Biochemist: The target is an (S)-ureidoglycine aminohydrolase cupin domain-containing protein from an Acidimicrobiaceae bacterium: MDPANVIGEAVEHEYVFHLGAPTWGELVAGVWSCSPCTERIDSQPCDEFCQILEGTVVLTADDGTVHEFGPGDGFVIPVGWAGTWHMPVAVRKTYVILDPAPSTDAA

The starting antibody Fv, numbered sequentially along its heavy (HC) and light (LC) chains, is: VH: DVQLQESGPSLVKPSQTLSLTCSVTGDSVRRGYWSWIRKFPGNRLEYMGYVDSKGGTSYNPSLKSRISITRDTSKNQYYLDLNSVTTEDTATYYCANLYGYYWGQGTLVTVSA VL: DIVLTQSPATLSVTPGNSVSLSCRASQSRHYFRHWYQQKSHESPRLLIKYTTLRMSGIPSRFRGRGRGTRFRLSINSVETEDFGMYFCQQKDSGLYTFGGGTKLEIK

Folding the sequences together gives this model.
């Protein structure tokens, strides 16, 4: 098993309730759930806001900083964040992500 | 109802510049992200790059020295220029919005002496 | 630098049977698991975005699933209109990358 992806056996479900493409990017919002698991994130691909509906998320950044979130808590994982998501119990969350395309300097 | 249509030459000589136009109706190239994608013989797809609402661009690193994507908002068109082509650039070229909702019909461009 | 490996390269099926197409990414980009269909002499058509979200007009026999680096497209009870090429897609360094494709053909 590749430890960079999923640690343990995980079952995840996703329901996207919004997909929009405003001028600054594609905005996606939905509900995500997963059975208990631990997942390694090498580099967060986009800014992501999460609000925990059920369960617990323990984030451990690569520098060792630990944050724990439970029902009603919201947080942002910025693009480039690296660390571990640990879900000791089943989790359900809402999320919003923005998939901005990078602009380059004008020629 | 958004529609995209490619136009340009079907035959280009090696070392020349491949230039294509995408005409957009039903939306404005002033907004959103407008891209070029190509399909090689053998069915491989390659995402070439796009131009955004501020005229900024993002290019596939493999093409970055040879590609230019520009737009003309008064004509509601955007363009592909691919410099110094070789026979390896023979492909069907598509214009599409970045997120894949709208595609042109594609135009085959052959690079041959 | 994401490589997408699609399998199988060709899948022969009798109409009415079900199939599953596989895509494996060299790195995980969790939400960015997309599928396209391309029939002969047509442009690519977006089927599924964000792992599971069917686009408007896509029949419910098409279902996406995935976790980590692996994602799949299932087609239940294949119809004759479903034959053609299928491409997976994921985000790579600000642009998108396509898999090598799976040809779905009549057995």
């Amino acid at each position: 098993m590749d430890p960079a992806n999923v640690i343990g056996e995980a079952v995840e479900h996703e329901y996207v309730f919004h997909l929009g493409a405003p001028t600054w990017g594609e905005l996606v919002a939905g509900v995500w759930s997963c059975s208990p698991c631990t997942e390694r994130i090498d580099s967060q691909p986009c800014d992501e806001f999460c609000q925990i509906l059920e369960g617990t998320v323990v984030l451990t950044a690569d520098d060792g900083t630990v944050h724990e979130f439970g029902p009603g808590d919201g947080f942002v994982i910025p693009v480039g964040w690296a660390g571990t998501w640990h879900m000791p119990v089943a989790v359900r969350k809402t999320y919003v992500i923005l998939d901005p395309a990078p602009s380059t300097d004008a020629a | 109802d958004v529609q995209l249509q490619e136009s340009g030459p079907s035959l280009v000589k090696p070392s020349q510049t491949l230039s294509l136009t995408c005409s957009v109706t039903g939306d404005s190239v002033r907004r959103g992200y407008w891209s070029w994608i190509r399909k090689f013989p053998g069915n491989r797809l390659e995402y070439m790059g796009y131009v955004d609402s501020k005229g900024g661009t993002s290019y596939n690193p493999s093409l970055k020295s040879r590609i230019s994507i520009t737009r003309d908002t008064s004509k509601n068109q955007y363009y592909l220029d691919l410099n110094s082509v070789t026979t390896e650039d023979t492909a069907t070229y598509y214009c599409a919005n970045l997120y894949g909702y709208y595609w042109g019909q594609g135009t085959l461009v052959t690079v041959s002496a | 630098d994401i490589v997408l490996t699609q399998s199988p390269a060709t899948l022969s099926v009798t109409p009415g049977n079900s199939v599953s197409l596989s895509c494996r990414a060299s790195q995980s980009r969790h939400y960015f698991r997309h599928w396209y269909q391309q029939k002969s002499h047509e442009s690519p058509r977006l089927l599924i975005k964000y792992t599971t979200l069917r686009m408007s007009g896509i029949p419910s026999r098409f279902r996406g699933r995935g976790r980590g680096t692996r994602f799949r497209l299932s087609i239940n009870s294949v119809e004759t209109e479903d034959f053609g090429m299928y491409f997976c897609q994921q985000k790579d360094s600000g642009l998108y990358t396509f898999g090598g494709g799976t040809k779905l053909e009549i057995k």

Structural biologist: Every structure, gain, loss and tie here is computed rather than measured.

Biochemist: Should HC Y99Q with LC Y50F be considered a downgrade from the start?

Structural biologist: Yes, a large predicted downgrade. HC Y99 lies against target G25, E26 and D99, while LC Y50 hydrogen-bonds to target E26. Losing the first ring or the second's hydroxyl could matter, but no reliable pose emerges to show which.

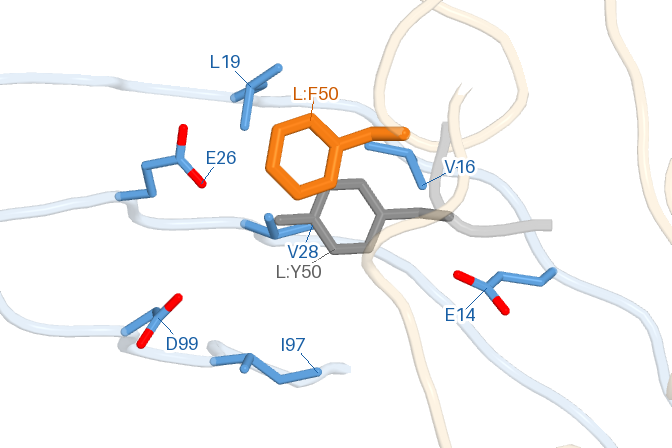
LC Y50F near target L19, E26 and V28, with old side chains gray, new ones orange and target residues blue. Throughout, dashed lines are the polar contacts of just the one model drawn; the discussion ignores those that don't recur across predictions.

Biochemist: How do HC Y33F, Y50F, G56P and Y101H alter the interaction?

Structural biologist: The predicted interaction is diminished. HC Y33 hydrogen-bonds to the backbone of target T23 and W24, which phenylalanine's side chain cannot do, and HC Y101 bonds to target E26. With the new pose uncertain, blame stays unassigned.

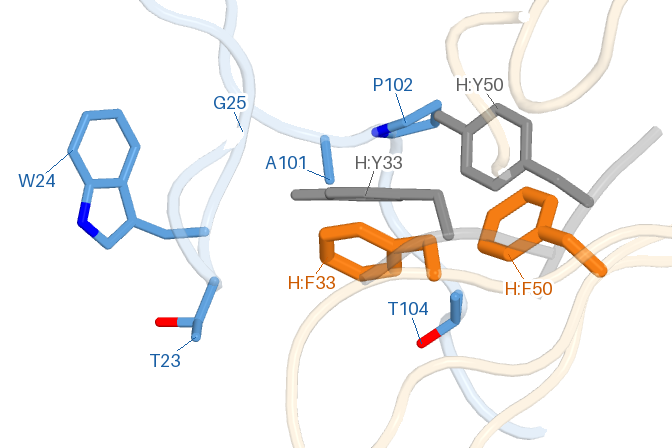
HC Y33F and Y50F beside target T23, W24 and P102.

Biochemist: Were the binder to carry HC Y99S and Y101W with LC F32L and L53F, how would it fare?

Structural biologist: Likely far worse, with no dependable pose. These replacements strip the rings from HC Y99 and from LC F32, which covers target P45 and C46, so lost packing is plausible.

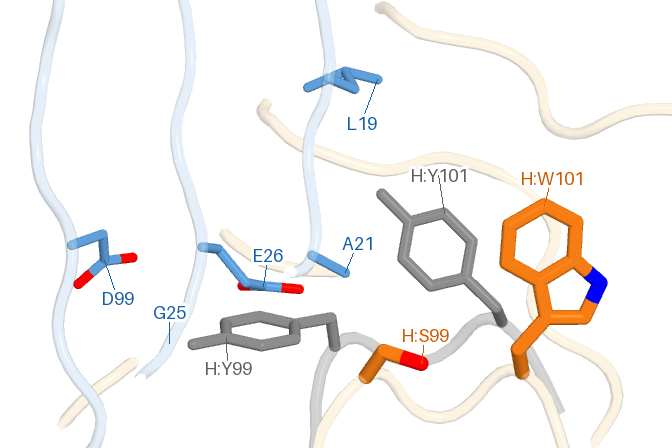
HC Y99S and Y101W near target G25, E26 and D99.

Biochemist: Assume HC L98Y and Y99W are introduced. Is binding predicted to drop?

Structural biologist: No, it's predicted to rise, making this the baseline. In CDR-H3, Y98 reaches target P102, where leucine made no lasting contact. HC W99 retains target G25, E26 and D99 and adds A101. Broader rings probably suit this backbone-rich surface, though LC contacts with target E39 disappear.

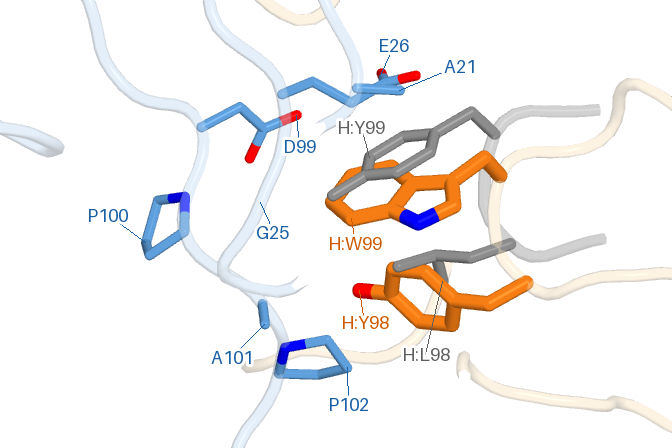
HC L98Y and Y99W beside target G25, E26, A101 and P102.

Biochemist: Are HC G55L, W99Y and Y101H with LC T51Y harmful or helpful?

Structural biologist: Harmful, by prediction. HC Y99 loses tryptophan's contacts with target D99 and A101. HC H101 still bonds to target E26 but packs less, and the other replacements make no stable contact.

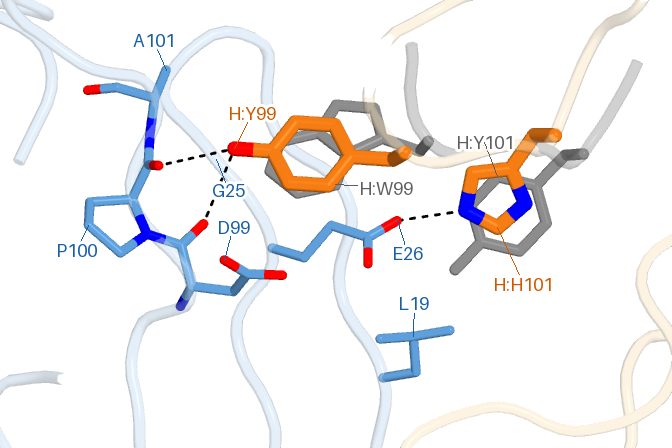
HC W99Y and Y101H near target E26, D99 and A101.

Biochemist: Is LC K49Y with G94L a downgrade from the baseline?

Structural biologist: Yes, a steep predicted downgrade, without a trustworthy pose. Tyrosine cannot preserve the salt bridge from framework LC K49 to target E26. LC G94 only grazes target P102, but leucine might strain CDR-L3.

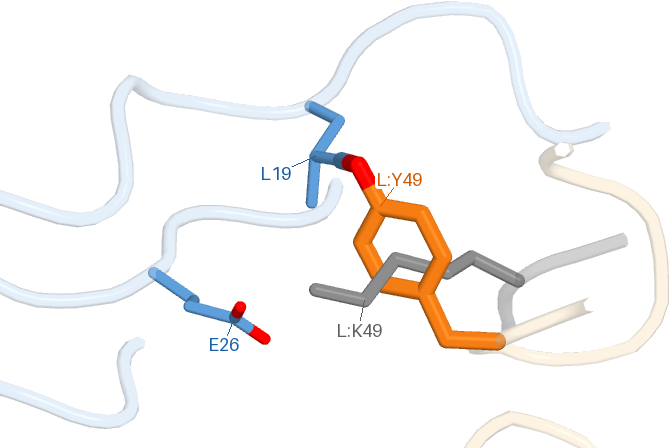
LC K49Y beside target L19 and E26.

Biochemist: What do HC Y50E and D52F do to the interaction?

Structural biologist: It is sharply diminished in the model, and placement becomes uncertain. HC Y50 covers target P102 and T104, and HC D52 hydrogen-bonds to that threonine. Putting an acid in the ring's place may suit this acidic target poorly.

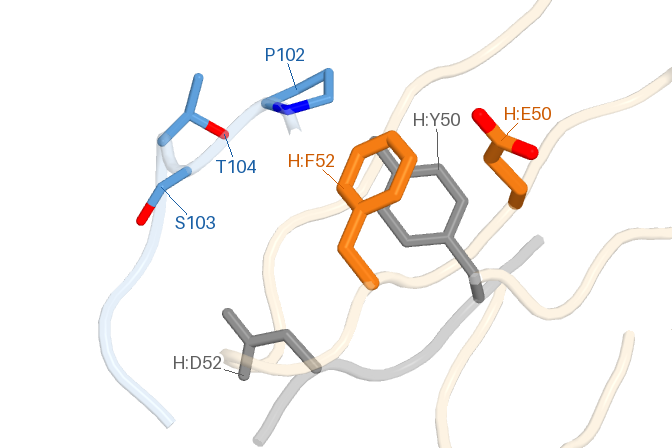
HC Y50E and D52F near target P102, S103 and T104.

Biochemist: How would HC D52G with LC Y50L fare?

Structural biologist: Likely worse than the baseline. Leucine keeps contact with target V28 but loses LC Y50's hydrogen bonds to target E26 and D99, suggesting those acids want a polar partner. HC G52 also gives up the bond to target T104, and the pose moves.

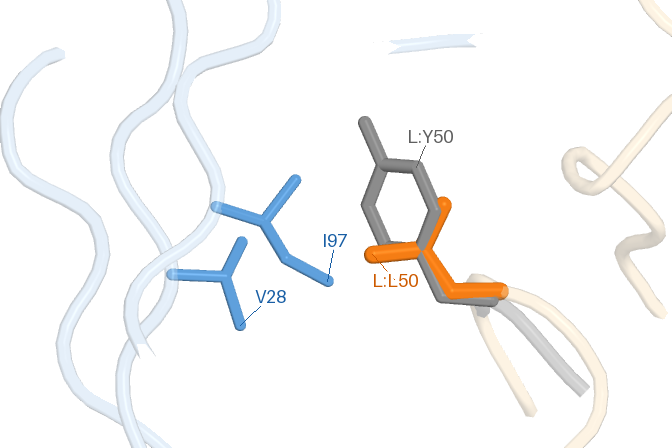
LC Y50L near target V28 and I97, with the old binder overlaid on the new pose.

Biochemist: Assume HC D52A and LC Y31A. Does predicted binding drop?

Structural biologist: No, it's predicted to stay level, so the baseline stands. Hydrogen bonds to target T104 and E48 vanish, along with LC Y31's packing. The binder shifts and LC F32 picks up target I97, perhaps compensating.

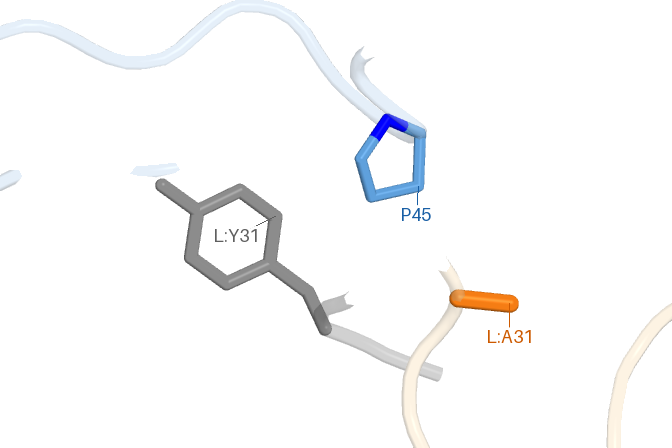
LC Y31A near target P45, with the old binder overlaid on the new pose.

Biochemist: Do HC R31S, Y33S and Y50F with LC Y50K harm or help?

Structural biologist: They're predicted to help, and become the baseline. In a shifted pose, LC K50 turns tyrosine's hydrogen bonds with target E26 and D99 into salt bridges. HC S31's backbone bonds to target T23, while HC S33 and F50 retain target P102. Charge pairing is an attractive explanation, but it isn't isolated.

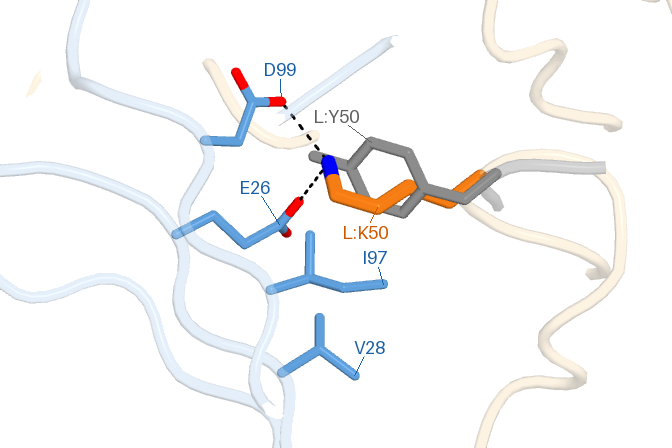
LC Y50K near target E26, V28 and D99, with the old binder overlaid on the new pose.

Biochemist: Should LC T52S with L95R count as a downgrade?

Structural biologist: No, essentially a lateral move in the prediction, and neither is kept. LC S52 brushes target E14 as threonine did, and LC R95 finds no partner.

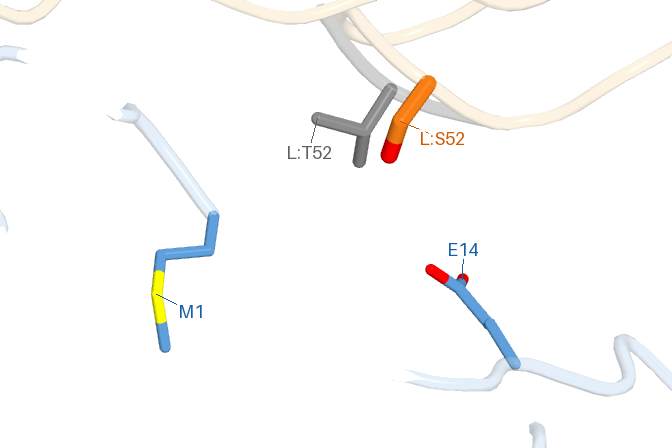
LC T52S near target M1 and E14.

Biochemist: How do HC S33G and Y98V change the interaction?

Structural biologist: The computed interaction weakens. Both smaller residues lose target P102, and HC W99 slips off target D99. New CDR-H2 contacts apparently cannot make up for uncovering the proline.

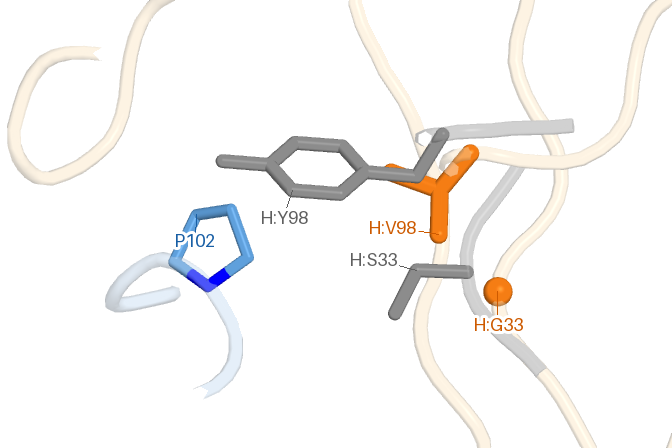
HC S33G and Y98V beside target P102.

Biochemist: Were it to carry HC S53K with LC H30T, Y31I and K91Y, how would it compare?

Structural biologist: Likely far worse. LC I31 gains target P45, and the replacements at HC 53 and LC 30 affect only glancing contacts. LC Y91 forfeits the salt bridge to target D99, my leading suspect.

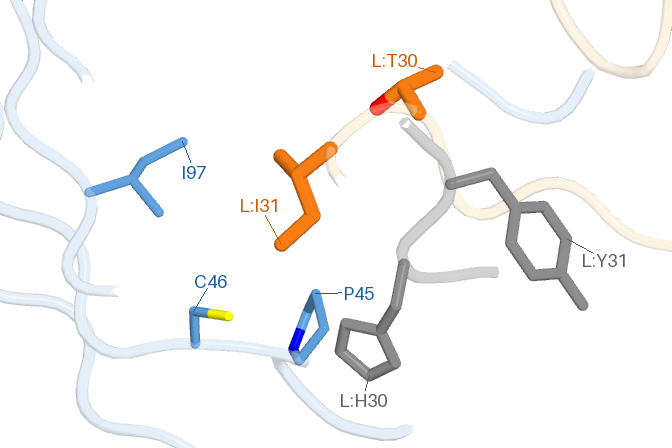
LC H30T and Y31I near target P45 and C46, with the old binder overlaid on the new pose.

Biochemist: Assume HC S53Y and G56S with LC T52S and L53I. Is a drop predicted?

Structural biologist: No, a rise is predicted, and this becomes the baseline. HC Y53 rests against target T23 and A101, where serine scarcely reached. LC S52 now hydrogen-bonds to target E14, LC I53 keeps target V16 and V28, and HC S56 has no lasting contact. The added ring may contribute, but credit belongs to the set.

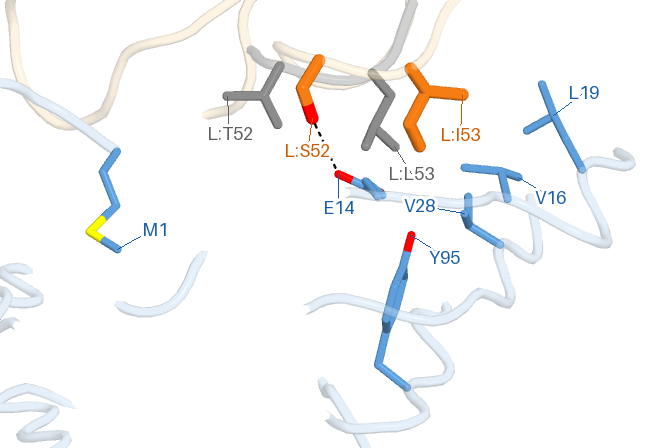
LC L53I and T52S near target E14, V16 and V28.

Biochemist: Are HC S31R, Y53S and W99Y with LC I53L harmful or helpful?

Structural biologist: Very harmful, the model says. HC R31 loses the backbone bond to target T23, HC S53 loses the ring's packing, and HC Y99 no longer covers target D99 through A101. LC L53 matches isoleucine's contacts, so I suspect the HC replacements.

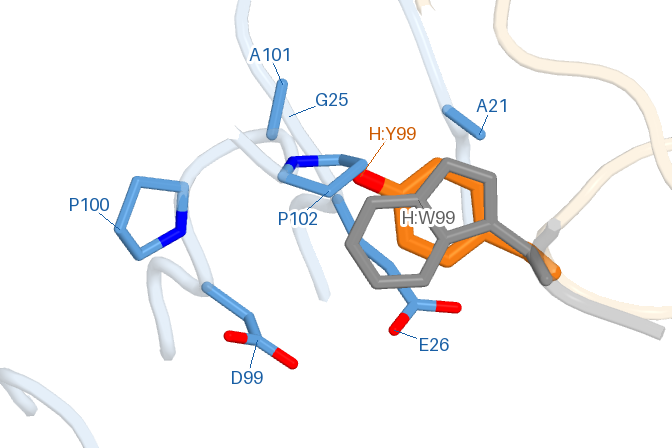
HC W99Y beside target E26, D99, P100 and A101.

Biochemist: Is HC F50L, K54Y and S58R with LC F32M a downgrade?

Structural biologist: Yes, a major predicted downgrade, with a displaced pose. LC M32 keeps target P45 but loses C46, HC L50 retains target P102, and HC Y54 and R58 sit by target S103. These contacts hardly explain so large a fall.

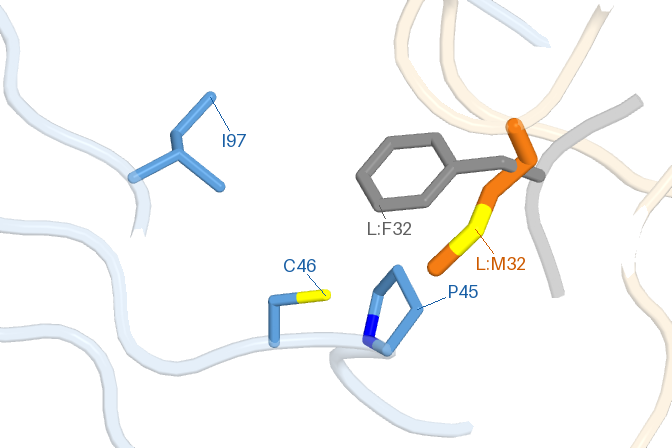
LC F32M near target P45 and C46.

Biochemist: How do HC S56G and T57A alter the interaction?

Structural biologist: It is essentially unaltered in the prediction, so the baseline stays. Both go from no stable contact to skimming target T104, and HC D52 regains hydrogen bonding there without evident benefit.

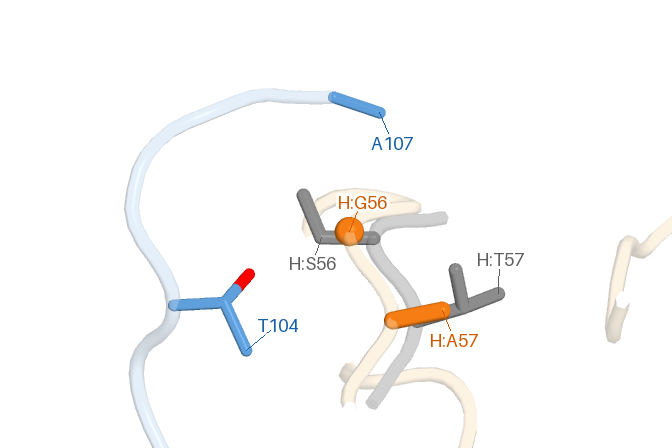
HC S56G and T57A near target T104 and A107.

Biochemist: Which design is best overall?

Structural biologist: The one carrying HC R31S, Y33S, Y50F, S53Y, G56S, L98Y and Y99W with LC Y50K, T52S and L53I. It is predicted to bind far better than the start, with moderate confidence in its interface.

Its sequence is: VH: DVQLQESGPSLVKPSQTLSLTCSVTGDSVRSGSWSWIRKFPGNRLEYMGFVDYKGSTSYNPSLKSRISITRDTSKNQYYLDLNSVTTEDTATYYCANYWGYYWGQGTLVTVSA VL: DIVLTQSPATLSVTPGNSVSLSCRASQSRHYFRHWYQQKSHESPRLLIKKTSIRMSGIPSRFRGRGRGTRFRLSINSVETEDFGMYFCQQKDSGLYTFGGGTKLEIK

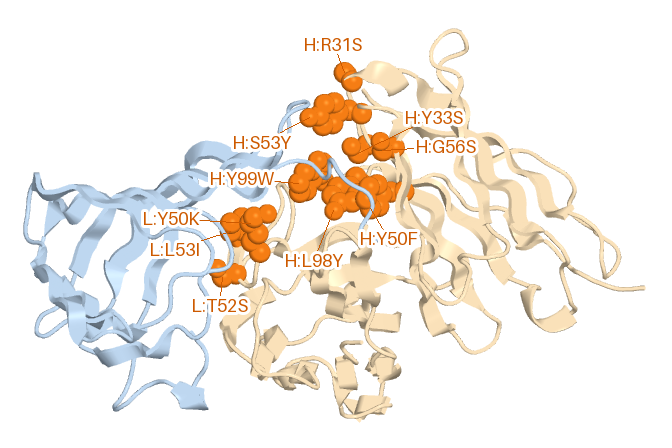
The whole final complex, with the target pale blue, the binder pale orange and side chains differing from the start as orange spheres.

Biochemist: What does this target want from a binder?

Structural biologist: The predictions favor lysines at LC 49, 50 and 91 facing target E26 and D99, with HC Y101 also bonding to E26. They favor broad aromatics on the neighboring loops: HC W99 across target G25 and D99 through A101, HC Y98 and F50 on P102, and HC Y53 against T23. LC F32 covers target P45 and C46, and an aliphatic residue at LC 53 meets target V16 and V28.

They disfavor shrinking those rings or giving LC 49, 50 or 91 uncharged side chains, while hydrogen bonds to target T104 look dispensable. Since replacements always come in groups, each single-position preference remains an inference.